Designing a minibinder against Photorhabdus oligoribonuclease

A tryptophan on a helix is the most distinctive residue of this site on oligoribonuclease from Photorhabdus laumondii subsp. laumondii. The site also includes a glycine and serine pair, several basic side chains and a small hydrophobic patch.

The target sequence is MSKSEHNLIWIDLEMTGLDPERDRIIEIATIVTDANLNILDEGPVIAVHQSDEQLALMDKWNVRTHTGSGLVERVKASKIDDREAEKATIEFLEKWVPAGASPICGNSVSQDRRFLFRYMPELEAYFHYRYLDVSTLKELARRWKPEILAGLKKQNTHQALDDIRESVAELAYYREHFIQL

The starting design, a helical minibinder of 69 residues, is SDFTPEEMEEIFRVGFAKIKSEFETILLLYPDSSEEELREIFKEFMGENHVFDLDFKVFMEYRRRKKAQ

Modelled complex:
Amino acid sequence: MSKSEHNLIWIDLEMTGLDPERDRIIEIATIVTDANLNILDEGPVIAVHQSDEQLALMDKWNVRTHTGSGLVERVKASKIDDREAEKATIEFLEKWVPAGASPICGNSVSQDRRFLFRYMPELEAYFHYRYLDVSTLKELARRWKPEILAGLKKQNTHQALDDIRESVAELAYYREHFIQL
Amino acid sequence: SDFTPEEMEEIFRVGFAKIKSEFETILLLYPDSSEEELREIFKEFMGENHVFDLDFKVFMEYRRRKKAQ
């Protein structure tokens, strides 16, 4: 399998909250698939360092979630900042996808893109401006064929690569059960 | 340990993207299930993790508020 303009970049960010102006990226992971949703390679999973003061701004939900998963500990121990995480991610993507070729792919990725625009602008620009957002199909399925949603199962481990693999699998599920080819 | 009403409102806002969509899917598919049944259904859809009891408590409060409307 080789570099192609048709390969797709799947991304997941973990953040300290929903407001890009106040909140920060604490983890980034990417996966590249081909156009048929076969995984070609998995990128680095990077905990992004943030100060104790920044982490203290998280609401109770995010504190419990990220502390319990071990992410807070990894973030505090990390020596990798936003810029370094961005550079490592682009280095991975360059092996598989030309700059500007892939839409940003994932679940609810407009939120991820808002954070990338502010904190990882070179990575943000690496994507085509279009979106492949699996949540759009979920919203349509909810309204037009809700019975297929019973077939979706998650492990919900809060592991970044698992979340991305689930998004790819979810799109493949919609391809089989919701989209008429 | 428990969240205030204000904290619950913030949780519904902060967790909006992925968690709220899953909650609404479960409520759509199983509108009349008991709490005991919903706990098992919730586990099948969301998986078990270190915050399962918290997630389920928030889900049940979300359900209560939707029914009150």

All structures and outcomes here are computed predictions, and none has been measured. Each round mutates the parent sequence, the best design so far. Mutated residues always belong to the binder, and their contact partners to the target.

What happens with T25D and D55N, when binder Thr25 in the first helix rests on target Leu149 and Asp55 in the third lies against target Trp61? The pair is predicted to boost binding and enters the parent sequence. Asp25 forms salt bridges with Lys138 and Arg142, while Asn55 hydrogen bonds to Trp61. A carboxylate plausibly suits those basic neighbors better than threonine, though either mutation could supply the gain.

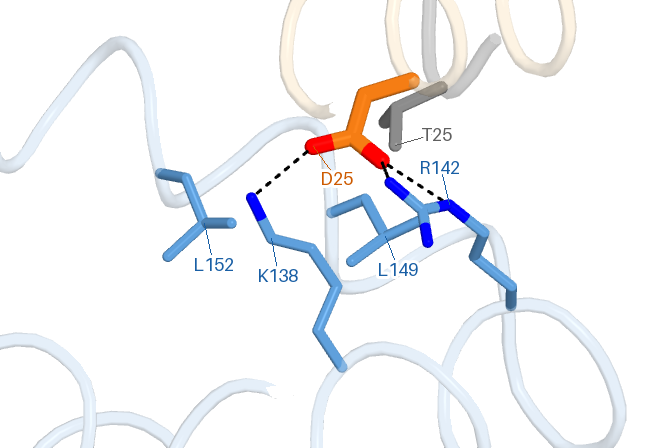
T25D is shown with target Lys138, Arg142, Leu149 and Leu152, with the old side chain gray, the new one orange and target residues blue. Only one of the repeated predictions is pictured each time, with dashes for its possible hydrogen bonds; the text counts only contacts that most of the models share.

Binder Ile19 has no stable contact, while Phe45 in the second helix touches target Lys153 and makes a backbone hydrogen bond to Asn156. How do I19W and F45Q fare? They score below the parent sequence and are dropped. Trp19 only grazes Trp61 and Asn156, and Gln45 hydrogen bonds to the Ala150 backbone. New hydrogen bonds here and nearby may not repay the lost aromatic packing.

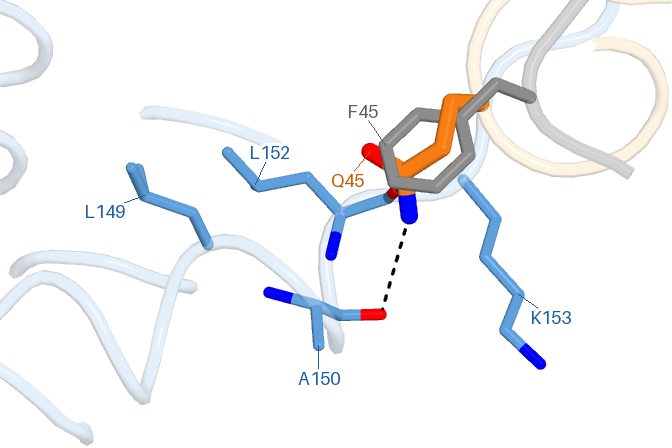
F45Q appears with target Leu149, Ala150, Leu152 and Lys153.

What if I19E charges that same unengaged position while L29A shortens a first-helix leucine lying on target Leu149 and Ala150? The design scores far below the parent sequence, which stands. No reliable bound arrangement emerges, so contacts cannot explain the result. Lost hydrophobic packing and a poorly accommodated charge are both possible.

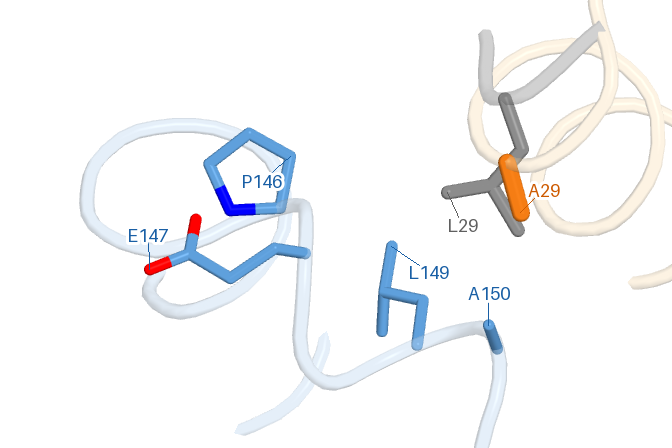
L29A is drawn beside target Pro146, Glu147, Leu149 and Ala150.

Binder Ile11 in the first helix touches target Trp61. His50, in a binder loop, hydrogen bonds to the Arg64 and Thr65 backbone and nestles against Thr65, Gly68 and Ser69. What do I11V and H50P do? They underperform in silico and are set aside. Val11 still reaches Trp61, but Pro50 meets His158 instead of the former partners. Proline cannot donate a hydrogen bond, making it the likelier liability.

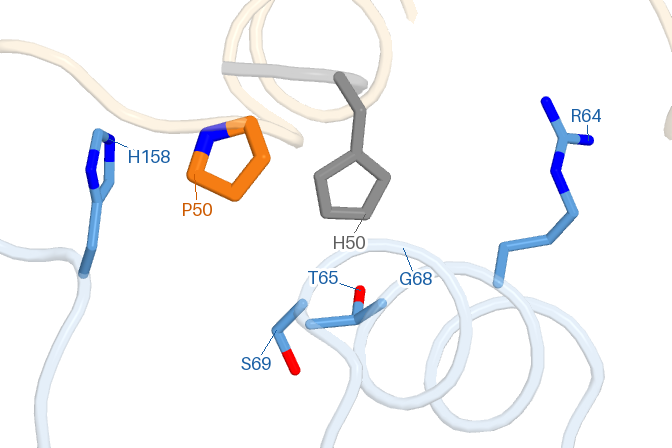
H50P is shown among target Arg64, Thr65, Gly68, Ser69 and His158.

How does H50S at that loop position fare alongside L28H, which replaces a first-helix leucine resting on target Arg142? This round is predicted to diminish binding, so neither mutation stays. His28 merely brushes Pro146, and Ser50 hydrogen bonds to the Gly68 backbone without histidine's packing. Both positions probably fit the surface less closely.

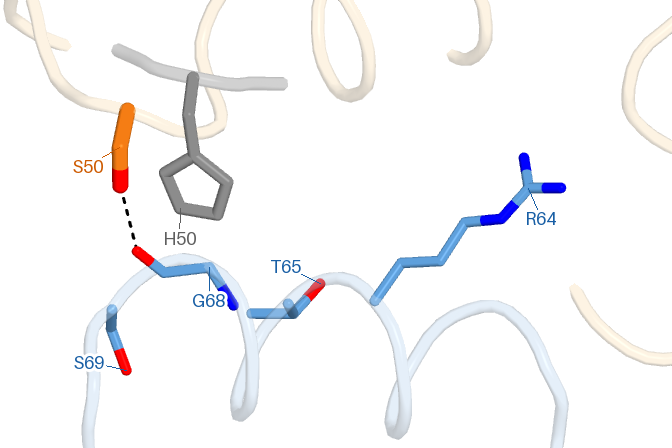
Target Arg64, Thr65, Gly68 and Ser69 accompany H50S.

Near the binder's N terminus, Phe3 leans on target Lys60, while Glu44 in the second helix lies against Lys153 and forms a salt bridge with it. What follows from F3L and E44M? The parent sequence outperforms this variant in silico and remains. Leu3 has no lasting contact, Met44 only skims Lys153 and Lys154, and binder Phe45 leaves Lys153. A looser hold on the lysines is a likely cause.

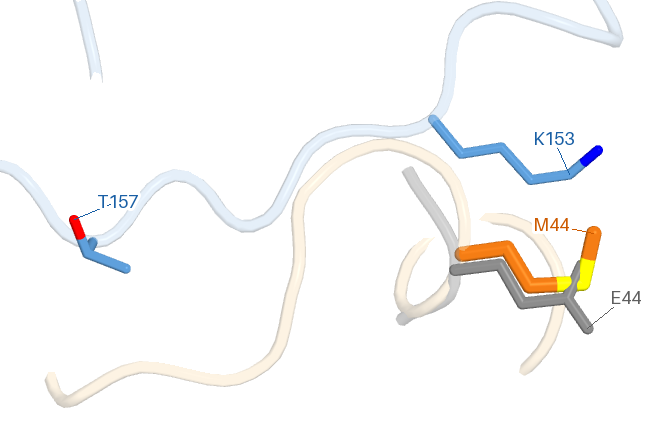
E44M is pictured with target Lys153 and Thr157.

What about E7Q, at a first-helix glutamate salt-bridged to target Lys60, with H50Y, at the histidine bonded to the target backbone? The pair scores below the parent sequence and is discarded. Gln7 touches Lys60 without the salt bridge, while Tyr50 keeps the packing and hydrogen bonds to the Thr65 and Ser69 backbone. The lost charge or the larger ring could be responsible.

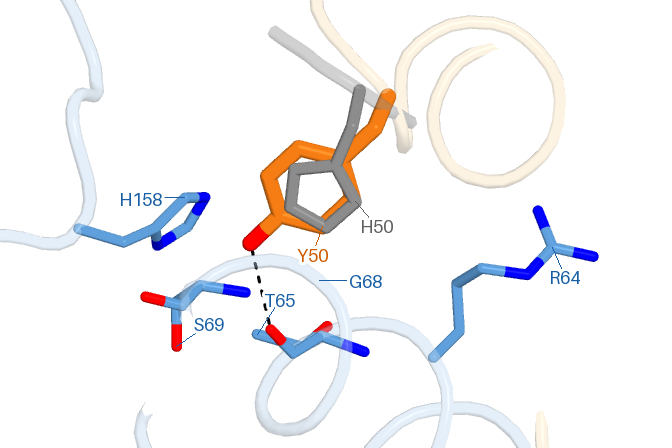
H50Y appears beside target Arg64, Thr65, Gly68, Ser69 and His158.

Binder Glu10 in the first helix scarcely reaches target Asp59, and Glu44 pairs with Lys153. Where do E10Y and E44V lead? They are predicted to diminish binding sharply and are not kept. Tyr10 gains packing and a hydrogen bond with Asp59, but Val44 touches Lys153 without a complementary charge. Binder Phe45, Val51 and Asn55 also lose their interactions with Lys153, Arg64 and Trp61, respectively, suggesting a wider disturbance.

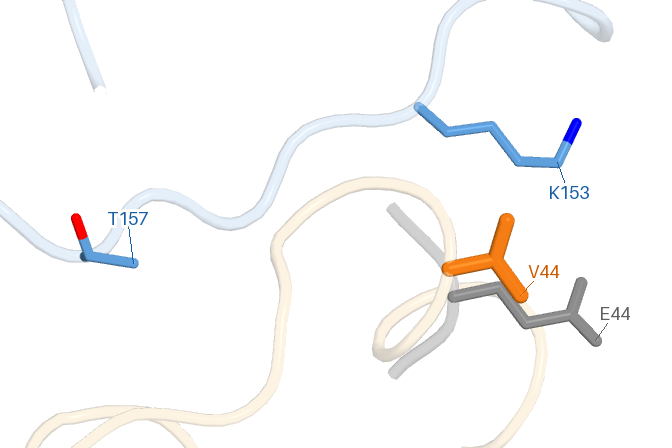
E44V is drawn with target Lys153 and Thr157.

How does the design respond to K18R, at a first-helix lysine with no regular partner, and H50M, which removes the ring lying against target Thr65, Gly68 and Ser69? It underperforms in silico, leaving the parent sequence unchanged. Arg18 gains salt bridges to Asp12 and Asp163, while Met50 retains only Gly68. The new charge pairs apparently fail to offset histidine's lost hydrogen bonds and packing.

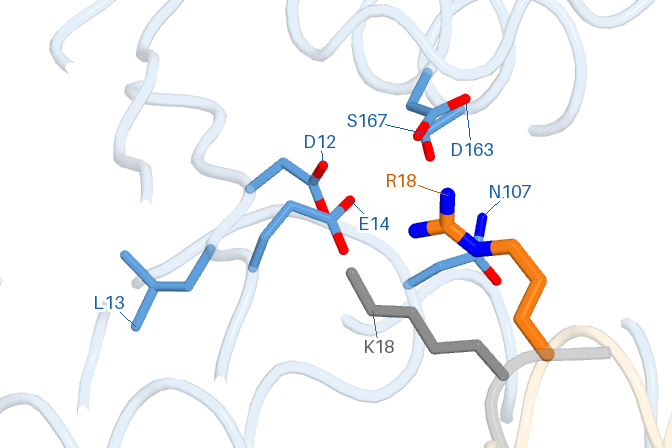
K18R is shown with target residues including Asp12, Glu14 and Asp163.

With binder Ile11 against target Trp61 and Ile19 lacking a stable contact, what comes of I11V and I19L? This design scores far above the parent sequence and replaces it. Val11 touches both Lys60 and Trp61, and Leu19 brushes Trp61. The first helix may settle better around the tryptophan, although such modest contact changes hardly explain so large a gain. Neither mutation is tested alone.

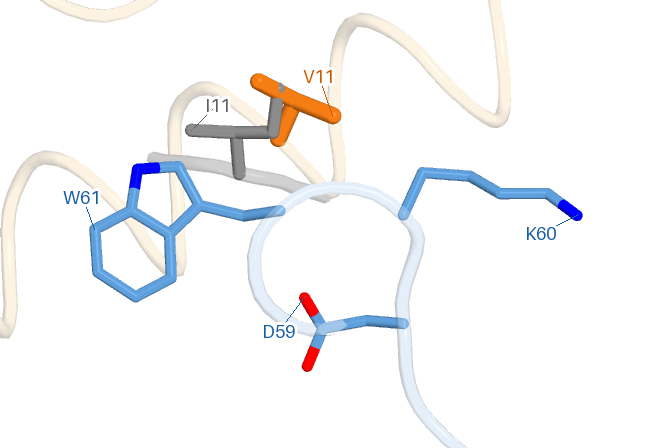
I11V appears with target Asp59, Lys60 and Trp61.

Binder Phe45 now covers target Ala150, Leu152 and Lys153, and His50 hydrogen bonds to the backbone of Arg64, Thr65 and Ser69. What is the effect of F45N and H50Q? They are predicted to diminish binding and are dropped. Asn45 only grazes Leu152 and Lys154, Gln50 touches just Gly68, and binder Glu22 loses its salt bridge to Lys138. The amides seem unable to fill the space as the rings do.

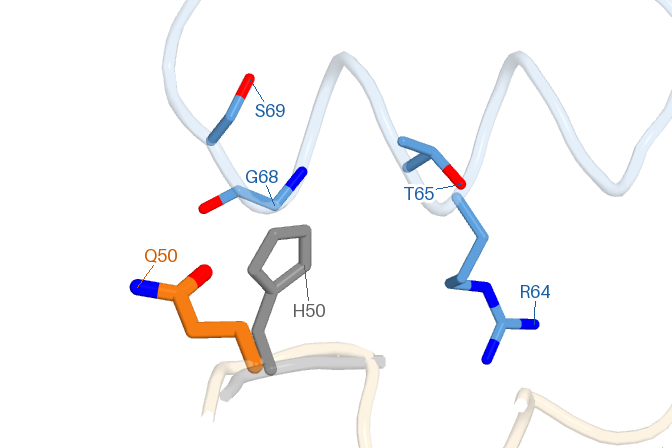
H50Q is pictured beside target Arg64, Thr65, Gly68 and Ser69.

What do E7R and R13Y do in the first helix, where Glu7 rests on target Lys60 and Arg13 lightly meets target Leu18? The variant greatly underperforms in silico and is rejected. Tyr13 gains contacts with Leu18 and Asp59, but Arg7 finds no stable partner, binder Phe3 leaves Lys60 and binder Val11 leaves Trp61. A positive charge near Lys60 may displace this end of the binder.

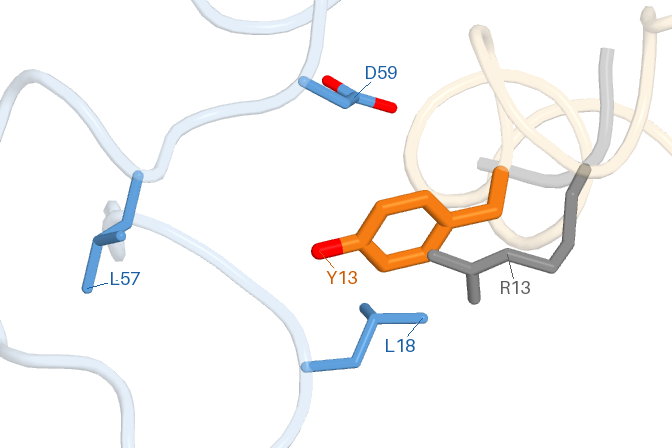
Target Leu18, Leu57 and Asp59 are drawn with R13Y.

Binder Leu29 sits on target Leu149 and Ala150, and His50 holds the backbone around Thr65. How do L29N and H50Y compare? They score far below the parent sequence, which carries on. Asn29 loses the hydrophobic patch, and Tyr50 touches Gly68 and Ser69 with no hydrogen bonds this time. A polar amide probably suits that patch poorly, though the tyrosine may share the blame.

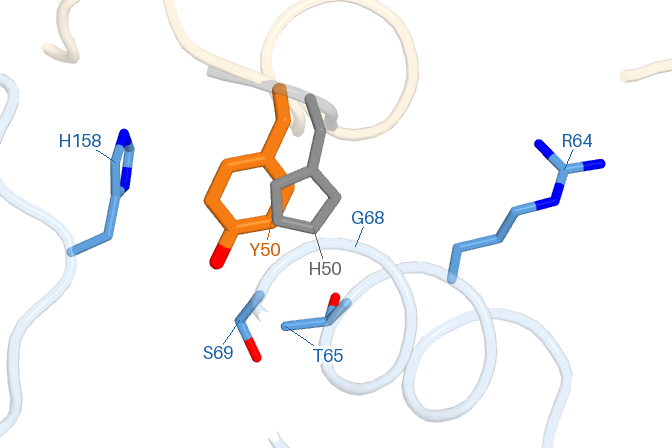
H50Y is shown with target Arg64, Thr65, Gly68, Ser69 and His158.

What if V11R replaces the valine on target Lys60 and Trp61 while E44A replaces the glutamate paired with Lys153? This round is predicted to diminish binding greatly, and both mutations are discarded. Arg11 forms a salt bridge with Asp59 and still meets Trp61, but binder Val14 loses both of those partners, and Ala44 hardly reaches Lys153 or Lys154. Crowding near the tryptophan and the missing glutamate could each contribute.

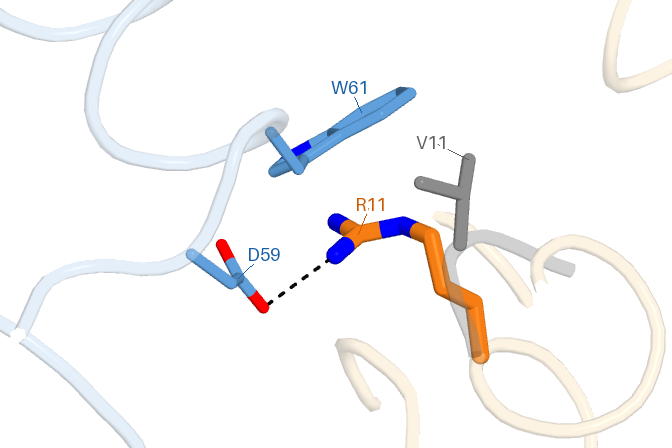
V11R appears with target Asp59 and Trp61, with the old binder laid onto the new pose.

Binder Leu29 and Phe45 together cover target Leu149, Ala150, Leu152 and Lys153. What happens when L29F and F45Y enlarge them? The result scores far below the parent sequence and is not retained. Phe29 keeps leucine's partners and adds Pro146, but Tyr45 only skims Ala150 and Lys154, and binder Asp25 loses packing against Lys138 and Leu149. This surface may have little room for extra bulk or a hydroxyl.

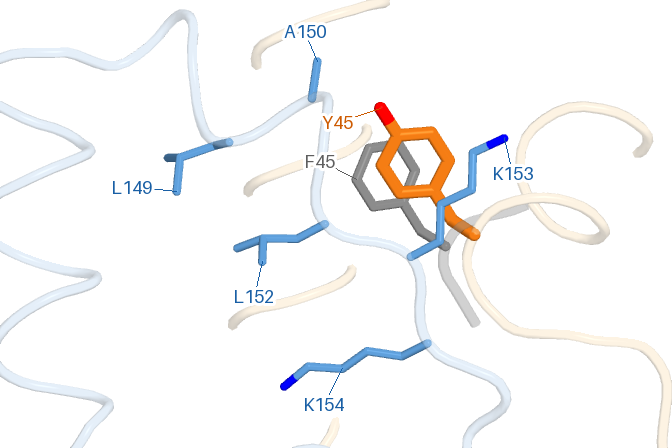
F45Y is drawn among target Leu149, Ala150, Leu152, Lys153 and Lys154.

How do E44G and N55Y fare, given that Glu44 engages target Lys153 and the Lys154 backbone, and Asn55 hydrogen bonds to Trp61? They underperform in silico, so the parent sequence stays. Tyr55 lies against Trp61 and hydrogen bonds to Thr65, while Gly44 makes only glancing contact with the lysines. Glycine removes the salt bridge and may also loosen the second helix.

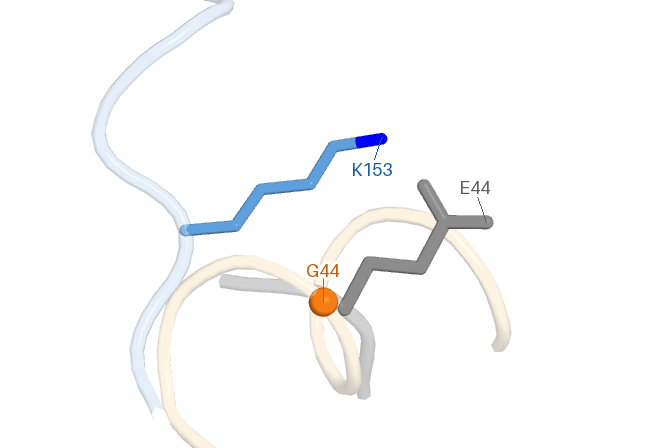
E44G is shown next to target Lys153.

Neither Phe16 in the binder's first helix nor Asp53 in its third has a lasting target contact. What do F16V and D53E bring? They are predicted to boost binding and are kept. Neither new residue engages the target steadily, and binder Phe45 loses Ala150, so the contacts do not explain the gain. Glutamate's greater preference for helices, or altered packing inside the binder, might contribute.

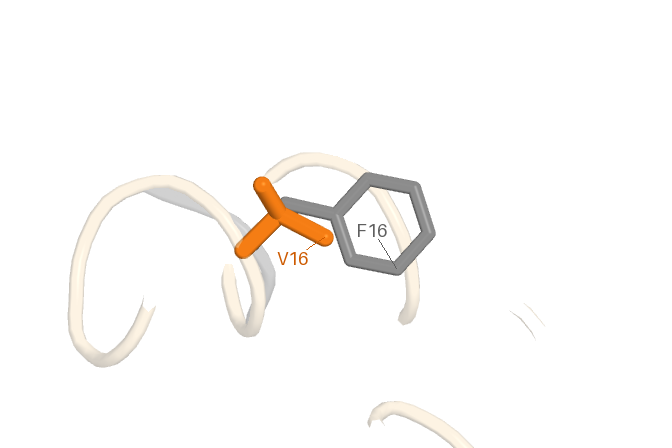
F16V is shown with no target residue close enough to be drawn.

This last design is the overall best. It carries I11V, F16V, I19L, T25D, D53E and D55N, scores far above the start and has a confidently predicted interface.

Its sequence is SDFTPEEMEEVFRVGVAKLKSEFEDILLLYPDSSEEELREIFKEFMGENHVFELNFKVFMEYRRRKKAQ

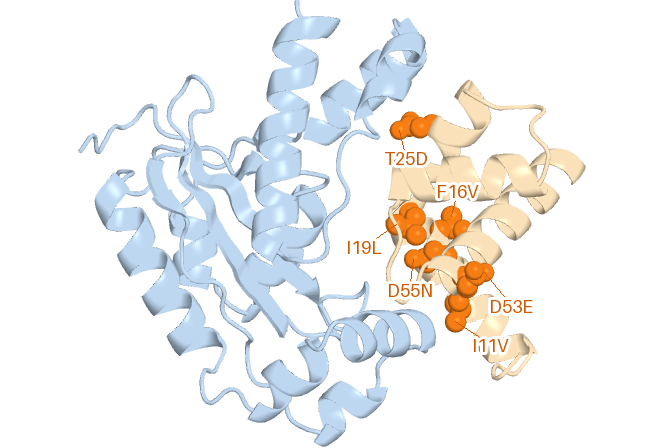
The whole final complex shows the target in pale blue and the binder in pale orange, with side chains that differ from the start as orange spheres.

The predictions favor a binder that surrounds target Trp61 with aliphatic side chains, as Val11, Val14 and Leu54 do with Leu19 nearby, and offers it a hydrogen bond from Asn55. They favor acids facing the target's basic residues: Glu22 and Asp25 at Lys138, Asp25 also at Arg142, Glu44 at Lys153, and Glu7, alongside Phe3, at Lys60. They also favor binder Leu29 on target Leu149 and Ala150, Phe45 against Lys153, and His50 bonding to the backbone around Thr65.

Every variant that replaces binder Leu29, Glu44, Phe45 or His50 underperforms in silico, although paired mutations leave individual contributions uncertain. The predictions argue against shrinking, enlarging or adding polarity to position 29, putting polar groups at position 45, and placing arginine at positions 7 or 11. They also disfavor giving up established contacts in exchange for a new salt bridge or hydrogen bond elsewhere.